# Nanobody variants against an Actinomycetes VOC domain-containing protein

The target was a VOC domain-containing protein from Actinomycetes: MTPLIKFTDLYHTGIVVEDVDAAKAEYSDLTGVTWGPEGEVDMPVCLPDGPTTVSFRFAYTTQGPHHLELVRQIPGTLWTVSGPGQVHHLGYWCDDVEAASAELTRRGLPLCAKIGVDDPDAAAPFVIHQARTGAYVELVDAAMRPVIFGGQS

Starting nanobody (numbered sequentially, as is the target): QVQLVESGGGLVQAGGSLRLSCAASGFTSSIRLRHWYRQAPGKEREWVAAIHLKTGMTHYADSVKGRFTISRDNAKNTVYLQMNSLKPEDTAVYYCNVIMRDGSGDLEDYWGQGTQVTVSA

Structure prediction before any mutation:
């Protein structure tokens, strides 16, 4: 049986923070990671309450194959600072985000965000679902890898 | 396997324009996005632009926004890079790229052979 999401496609762990600069410094001090250029981008997103524009600020570690991502909190959205001992999301490369998202929904794992579109019916390159454990699962179109890392490693 | 062939490079004066083409052939049915990269002498290859073949959605590196436009002609399996207001720092070999799974299921980059763009001062 082929799994819906390949474990080996897990490429990043996301952490939402209040202060991206402070968090970068802390992780670099603790673990020796270095950071790619910060992204700061206004993107259309579809949230449960409807479409909106979100201003993302984020950074990925340069070291891989698994990356840490820091995302600045965005009040009023699911991008809120995680509680003690929690990370925000696990992100997976995905070949067919629309099909995989539909299957997650059919299995009872709700869609929490479509990112990169302003039409809730449009196929999006990024989606976030919530697993029954409470953790967020992000599916990212694998063809987007150069877009995500092209301005940073 | 997929083949990518770039064309349209050449020598142009600063402020000028060029249009690059990337034709795809072979096993292309799983390609969702087509990318342009460039590599200047002595530098690492850098991503430039992307287009989603189905939706037409485009993405650009900050260094080229407003000057470069990526477009597609799906009937010809071809994407284009219109480069306007060229600067000497745009001098590079330009490569077309796609990402596909290899036989082991790992994500792999596939590259064309590249086309040289030279922008004179």
């Amino acid at each position: 049986m082929t799994p819906l999401i390949k474990f080996t496609d897990l490429y990043h762990t996301g952490i939402v923070v209040e202060d991206v600069d402070a968090a970068k410094a802390e992780y670099s001090d603790l673990t020796g990671v270095t950071w790619g250029p910060e992204g700061e981008v206004d993107m259309p997103v579809c949230l449960p309450d409807g479409p909106t524009t979100v201003s993302f600020r984020f950074a990925y570690t340069t070291q891989g194959p698994h990356h840490l991502e820091l995302v600045r909190q965005i009040p009023g959205t699911l991008w809120t600072v995680s509680g003690p001992g929690q990370v925000h999301h696990l992100g997976y490369w995905c070949d067919d985000v629309e099909a995989a998202s539909a299957e997650l929904t059919r299995r009872g794992l709700p869609l929490c965000a479509k990112i990169g579109v302003d039409d809730p019916d449009a196929a999006a390159p990024f989606v976030i679902h919530q697993a029954r454990t409470g953790a967020y699962v992000e599916l990212v179109d694998a063809a987007m890898r150069p877009v995500i890392f092209g301005g940073q490693s | 396997q997929v083949q990518l062939v770039e064309s349209g490079g050449g020598l142009v004066q600063a402020g000028g324009s060029l249009r690059l083409s990337c034709a795809a052939s072979g096993f292309t049915s799983s390609i969702r996005l087509r990318h342009w990269y460039r590599q200047a002498p002595g530098k690492e290859r850098e991503w430039v632009a992307a287009i989603h073949l189905k939706t037409g959605m485009t993405h650009y590196a900050d260094s080229v926004k407003g000057r470069f436009t990526i477009s597609r002609d799906n009937a010809k399996n071809t994407v284009y890079l219109q480069m306007n207001s060229l600067k000497p720092e745009d001098t590079a070999v330009y490569y077309c790229n796609v990402i596909m799974r290899d036989g082991s299921g790992d994500l792999e980059d596939y590259w064309g052979q590249g086309t040289q763009v030279t922008v004179s001062a």

All structures and binding outcomes here were predicted by computer, not measured.

1. Swapping binder Met57 to Phe in CDR2 lowered predicted affinity relative to the starting design. Met57 had only grazed target Gly116 and Pro125, and the stiffer ring found no steady contact. Binder Tyr37 gained contact with target Gly151, but the starting design remained the running best.

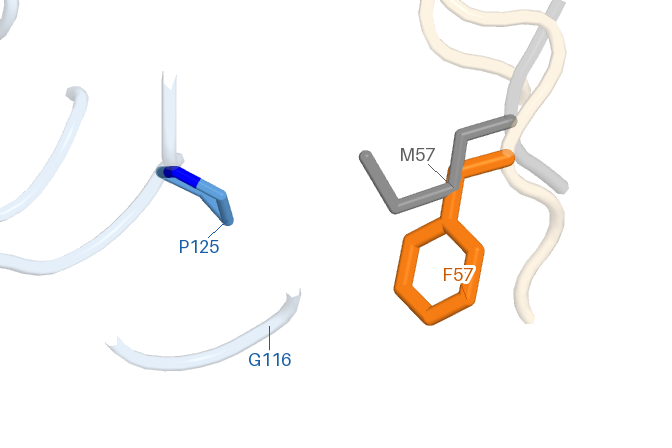
Binder Met57 to Phe, with the old side chain in gray, the new one in orange, and target Gly116 and Pro125 in blue. These views use one predicted model apiece and draw its polar contacts as dashes; the discussion ignores those that don't recur across predictions.

2. Binder Arg101 to Leu, in CDR3, gave a poorer predicted binder. The arginine had formed salt bridges with target Asp9 and Asp95, despite sitting near the target's positive Lys6. Leucine lay against both aspartates and target Trp93, Cys94 and Ala142, with a backbone hydrogen bond to Asp95. This broader packing apparently could not replace charge pairing.

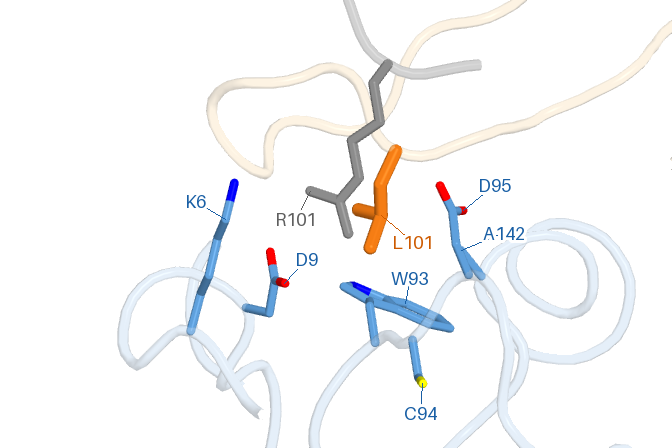
Binder Arg101 to Leu, with target Lys6, Asp9, Trp93, Asp95 and Ala142.

3. With binder Arg101 to Leu and Gly105 to Leu together, predicted affinity fell sharply, and no reliable complex was modelled. The drop exceeded that for Leu101 alone, suggesting that a bulky residue at 105 did further harm, perhaps by restricting the CDR3 loop.

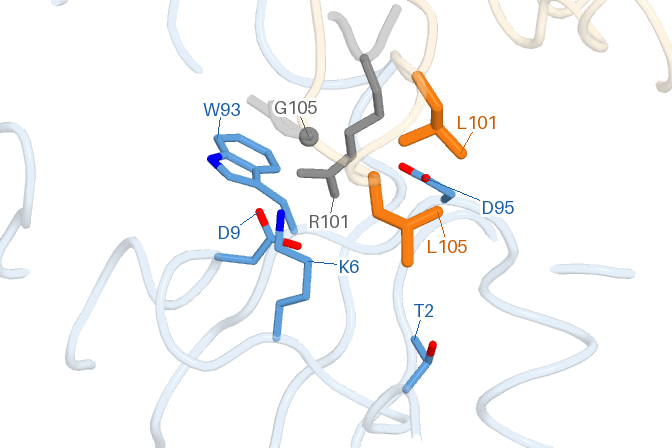
Binder Arg101 to Leu and Gly105 to Leu, overlaid on the earlier pose near target Lys6, Asp9 and Asp95.

4. Binder Arg32 to Phe in CDR1, with Asp109 to Glu in CDR3, was predicted to be very damaging. Arg32 had hydrogen-bonded to the backbone of target Asp95 and formed a salt bridge with target Asp141, while Asp109 had paired with target Arg145. Phenylalanine can make neither of the arginine's bonds, a plausible cause, but the mutant's placement was uncertain and neither swap was tested alone.

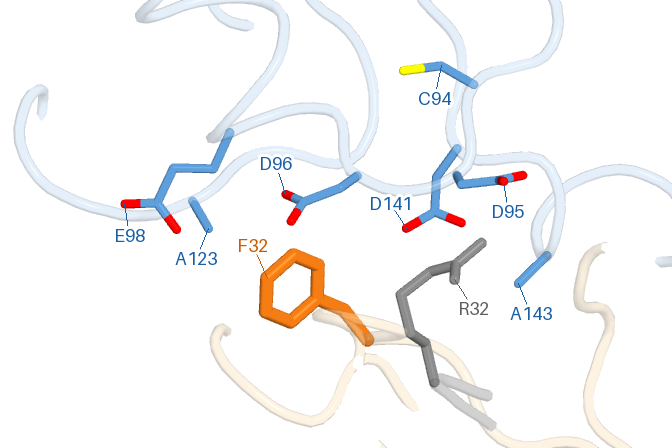
Binder Arg32 to Phe, with target Asp95, Glu98, Asp141 and Ala143.

5. Predicted affinity fell with binder Arg101 to Met. Methionine rested against target Asp9, Trp93, Cys94 and Asp95 but could form no salt bridges. Binder Arg32 also switched its salt bridge from target Asp141 to Asp96. A long, flexible side chain at 101 seemed insufficient without the charge.

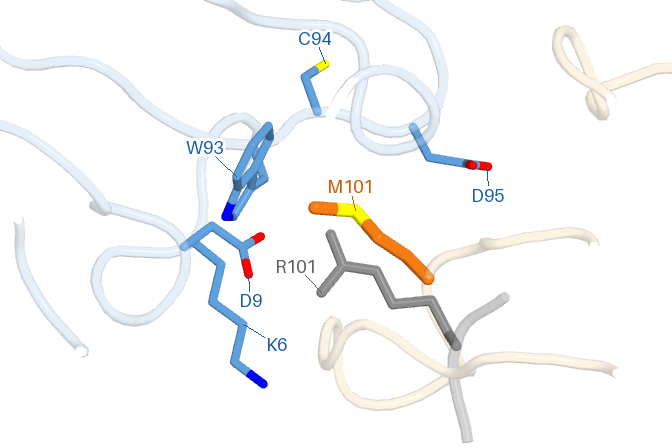
Binder Arg101 to Met, with target Lys6, Asp9, Trp93, Cys94 and Asp95.

6. Binder Gly105 to Ser was predicted to be tolerated, with no clear gain, and was not kept. The glycine's backbone hydrogen bond to target Lys6 gave way to faint contact with target Lys6 and Asp9. Binder Asp109 lost its salt bridge, while binder Lys54 gained one with target Glu98 and binder Ile99 reached target Ala143. These changes may have balanced out.

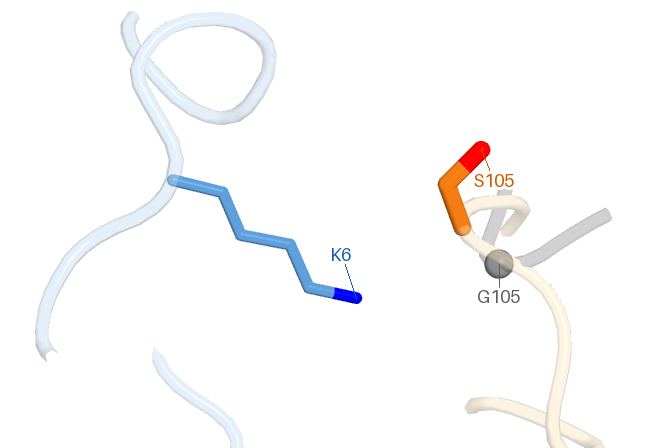
Binder Gly105 to Ser beside target Lys6.

7. Changing binder His59 to Ala in CDR2 produced a much poorer predicted binder. The histidine had leaned on target Val147, a helix residue, and without it the nanobody could not be placed confidently. Alanine was probably too short to cover the valine, although one contact does not fully explain so large an effect.

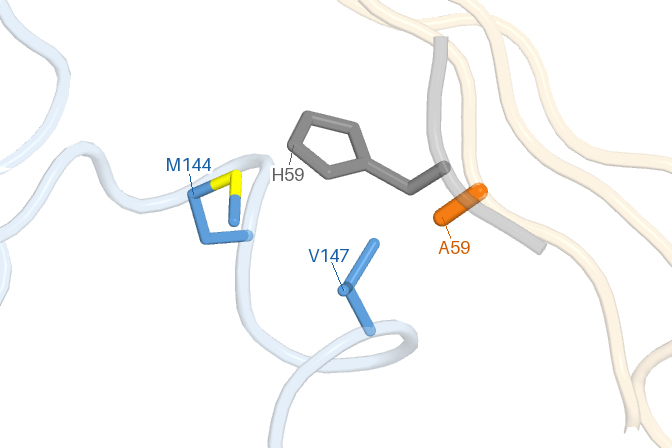
Binder His59 to Ala, with target Met144 and Val147.

8. Binder Arg32 to Lys plus Ala50 to Arg, in CDR2, caused a steep fall in predicted affinity. No dependable arrangement emerged. Lysine keeps the charge but lacks arginine's flat, branched hydrogen-bonding group, and a large charged residue may not fit where Ala50 had skimmed target Val147. Either swap could have been responsible.

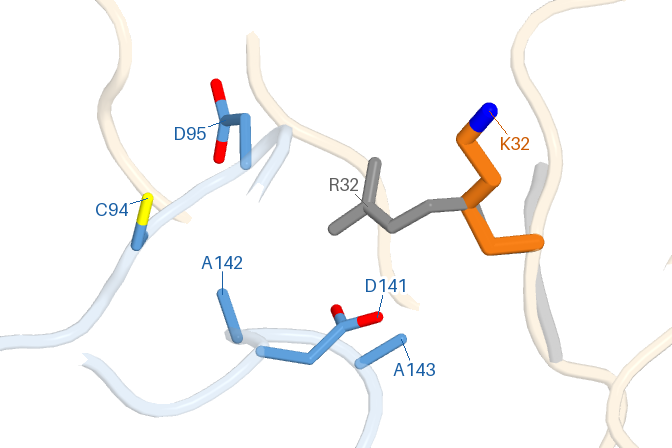
Binder Arg32 to Lys, superimposed on the earlier pose near target Asp95 and Asp141.

9. The mutant combining binder Arg101 to His and Leu107 to Ala was a far poorer predicted binder, with no well-defined bound position. Histidine is shorter than arginine and mostly neutral, so it probably paired less well with the target's aspartates. Alanine removed most of the CDR3 side chain that had covered target Trp93 and Ala142.

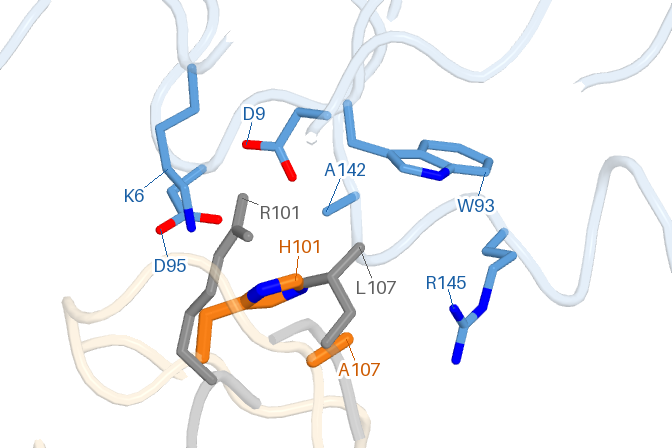
Binder Arg101 to His and Leu107 to Ala, overlaid on the earlier pose with target Asp9, Trp93, Asp95 and Ala142.

10. Binder Asp102 to Ser left predicted affinity about level, and the running best stood. Neither residue at this CDR3 position made lasting contact with the target, which likely explains why removing the charge mattered little.

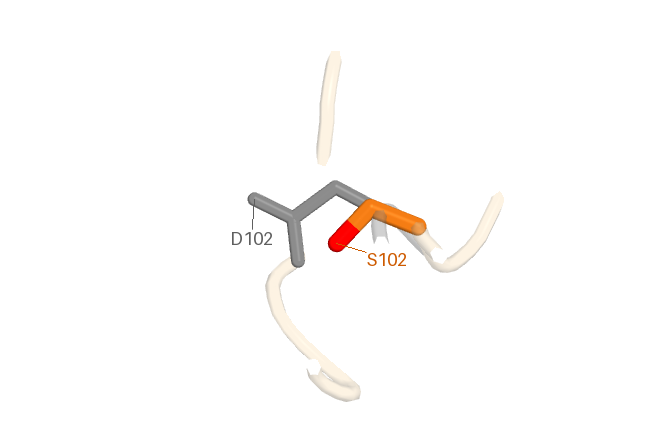
Binder Asp102 to Ser, with no target residue near enough to draw.

11. Binder Arg32 to Gln with Asp109 to Asn was predicted to be severely damaging, and the binding geometry was unresolved. Neutral amides can hydrogen-bond but cannot reproduce the salt bridges to target Asp141 and Arg145. Mutant 6 had lost the latter bridge without a net cost, which hints at Arg32 but does not isolate it.

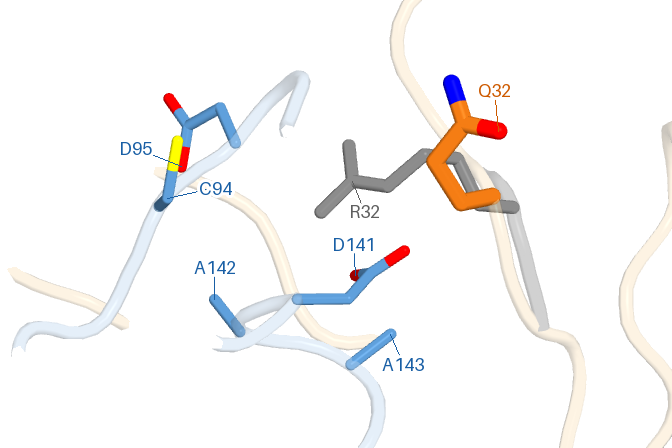
Binder Arg32 to Gln, with target Cys94, Asp95 and Asp141.

12. After binder Arg32 to Tyr and Gly105 to Leu, predicted affinity dropped a long way. There was no trustworthy complex to inspect. Tyrosine offers no positive charge to target Asp141, and Leu105 had already looked unfavorable in mutant 3, so both may have contributed.

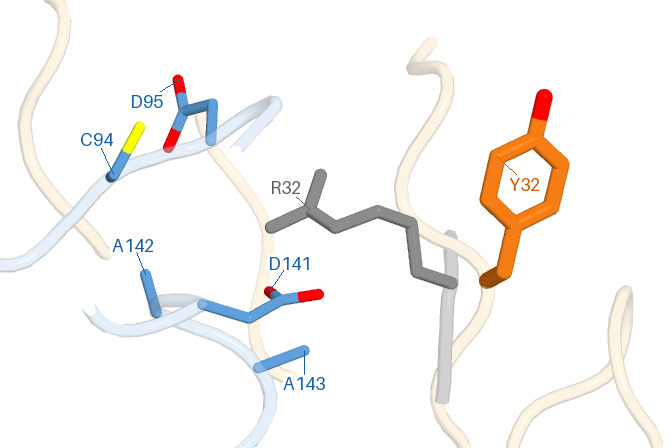
Binder Arg32 to Tyr, placed on the earlier pose beside target Asp95 and Asp141.

13. Binder Leu107 to Trp raised predicted affinity greatly, and this mutant became the running best. Tryptophan kept the contacts with target Trp93 and Ala142 and added target Arg145. Its broad ring plausibly suited this patch, since it can lie against both aromatic and arginine side chains. Binder Tyr37, Met57 and Ile99 gained contacts with target Gly151, Gly116 and Ala143, respectively. Binder Arg101 no longer sat close to target Lys6, possibly easing repulsion. The gain came despite losing the binder's Gly105 hydrogen bond and Asp109 salt bridge.

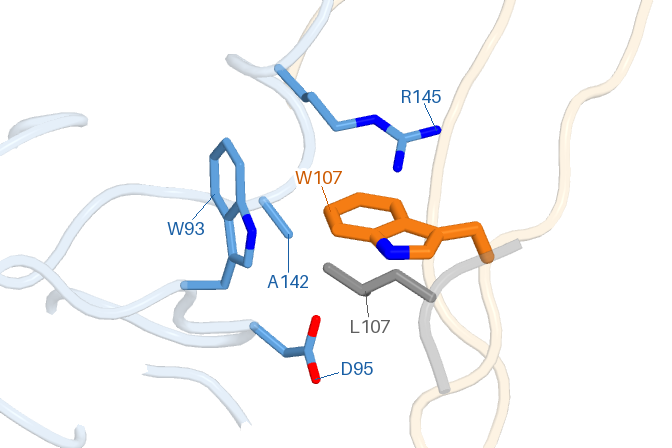
Binder Leu107 to Trp, with target Trp93, Asp95, Ala142 and Arg145.

14. On the Trp107 background, binder Leu33 to Gly and Arg101 to Phe made a much poorer predicted binder that lacked a convincing bound position. Leu33, in CDR1, had touched target Ala143 and Met144, and glycine has no side chain to do so. Phenylalanine could not keep the salt bridges to target Asp9 and Asp95. The two effects could not be separated.

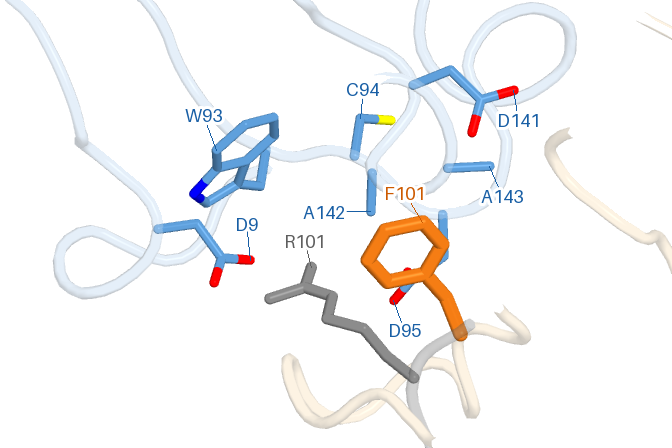
Binder Arg101 to Phe, overlaid on the earlier pose near target Asp9, Trp93, Asp95 and Ala142.

15. With binder Thr55 to Ser in CDR2 and Ile99 to Leu in CDR3, predicted affinity rose, and both swaps were carried forward. Position 55 still only brushed target Gly116, Val117 and Ala123, now also Pro125. Leu99 kept target Pro146 but lost Ala143. The clearer gains lay elsewhere: binder Arg32 added a salt bridge to target Asp95, binder Leu33 met target Asp141, and binder His52 met target Ala124. Small changes in shape may have let these residues settle better, though neither swap could be credited alone.

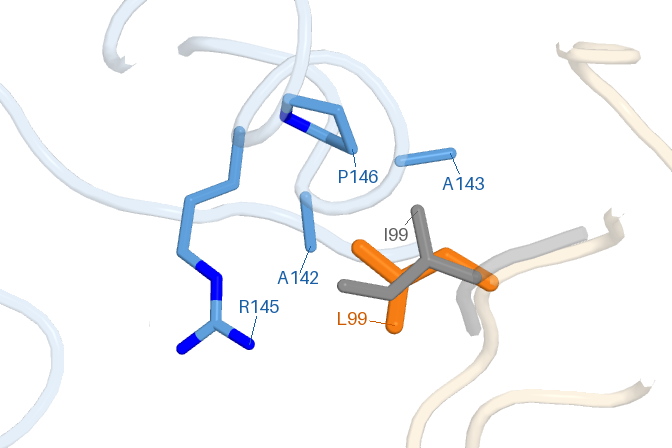
Binder Ile99 to Leu, with target Ala142, Ala143, Arg145 and Pro146.

16. Binder Leu33 to Val with Met57 to Phe was predicted to be advantageous and gave a new running best. The smaller valine held target Ala143 and Met144 but released Asp141. Met57 had by now settled against target Met43, Gly116 and Pro125, and phenylalanine extended this largely nonpolar contact to Phe126 and Met144. Binder His52 traded target Ala124 for Met144, and binder His59 traded target Met144 for Val41. Since Phe57 had lowered predicted affinity in mutant 1, its fit probably depended on Val33, the earlier retained swaps, or both.

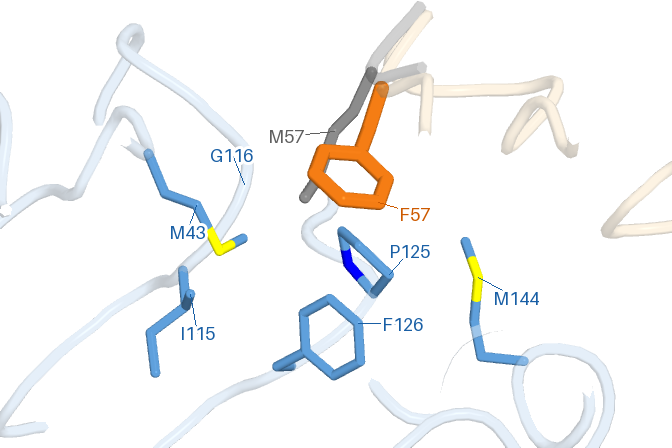
Binder Met57 to Phe, with target Met43, Gly116, Pro125, Phe126 and Met144.

17. Binder Ala50 to Pro and Arg101 to Gly together reduced predicted affinity. Proline made firmer contact with target Val147, but glycine gave up both of the arginine's salt bridges, and binder Arg32 lost its bridge to target Asp95. Binder Asp102 now paired with target Lys6, and binder Ser104 made a backbone hydrogen bond to target Asp9, perhaps compensating in part.

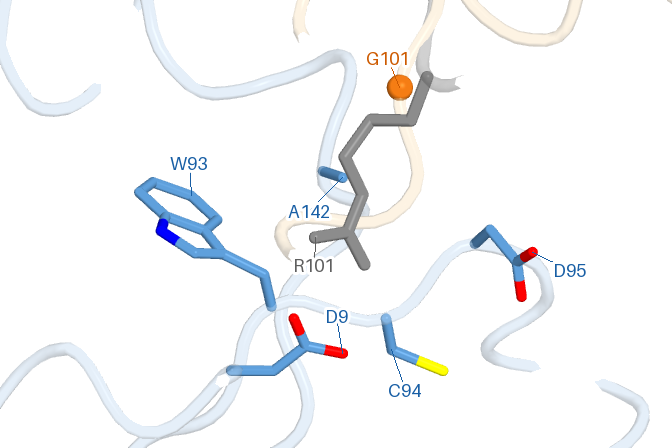
Binder Arg101 to Gly, with target Asp9, Trp93, Asp95 and Ala142.

18. Binder Ala50 to Gln plus Arg101 to Tyr yielded a far poorer predicted binder, whose position on the target was uncertain. Tyrosine removed the charge facing target Asp9 and Asp95, while glutamine may have been too large or polar beside target Val147. Neither swap was kept.

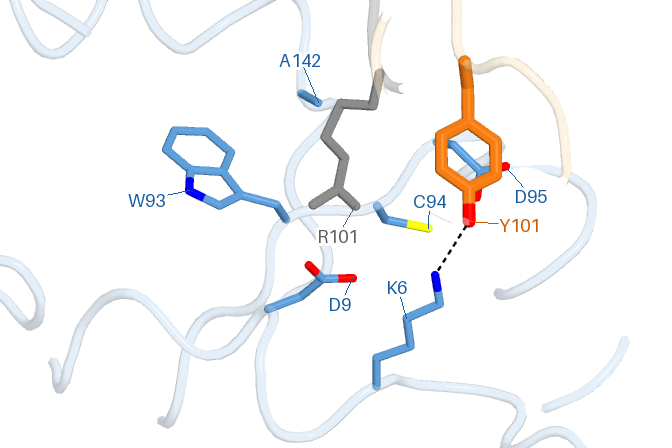
Binder Arg101 to Tyr, with target Lys6, Asp9, Trp93 and Asp95.

The best design overall was mutant 16, a far better predicted binder than the start, with a confidently modelled interface. It carried Leu33 to Val, Thr55 to Ser, Met57 to Phe, Ile99 to Leu and Leu107 to Trp.

Final sequence: QVQLVESGGGLVQAGGSLRLSCAASGFTSSIRVRHWYRQAPGKEREWVAAIHLKSGFTHYADSVKGRFTISRDNAKNTVYLQMNSLKPEDTAVYYCNVLMRDGSGDWEDYWGQGTQVTVSA

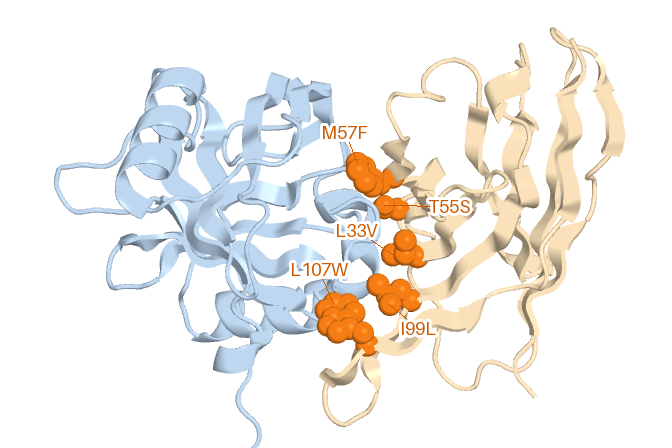
The final complex, with the target in pale blue, the binder in pale orange and the side chains that differ from the start as orange spheres.

The predictions favored arginine at binder positions 32 and 101, facing the target's acidic residues. Arg32 paired with target Asp95 and Asp141, and Arg101 with target Asp9 and Asp95. Binder Lys54 added a salt bridge to target Glu98.

They also favored aromatic and hydrophobic cover along the target helix from Ala142 to Val147. Binder Trp107, against target Trp93, Ala142 and Arg145, was the clearest single gain. Aliphatic residues suited binder positions 33 and 99, and binder His59 was worth keeping against target Val147. Binder Phe57 fitted the patch around target Met43 and Phe126, but only alongside other swaps. Binder His35, Tyr37 and Trp47 surrounded target Pro146, with His35 hydrogen-bonding to the backbone of target Ala143, though none of the three was varied.

The predictions argued against replacing binder Arg101, even for more packing, and against trimming His59 to alanine. Replacing binder Arg32, or placing leucine at 105, glycine at 33 or a long polar residue at 50, also looked unfavorable, although that evidence came only from paired swaps.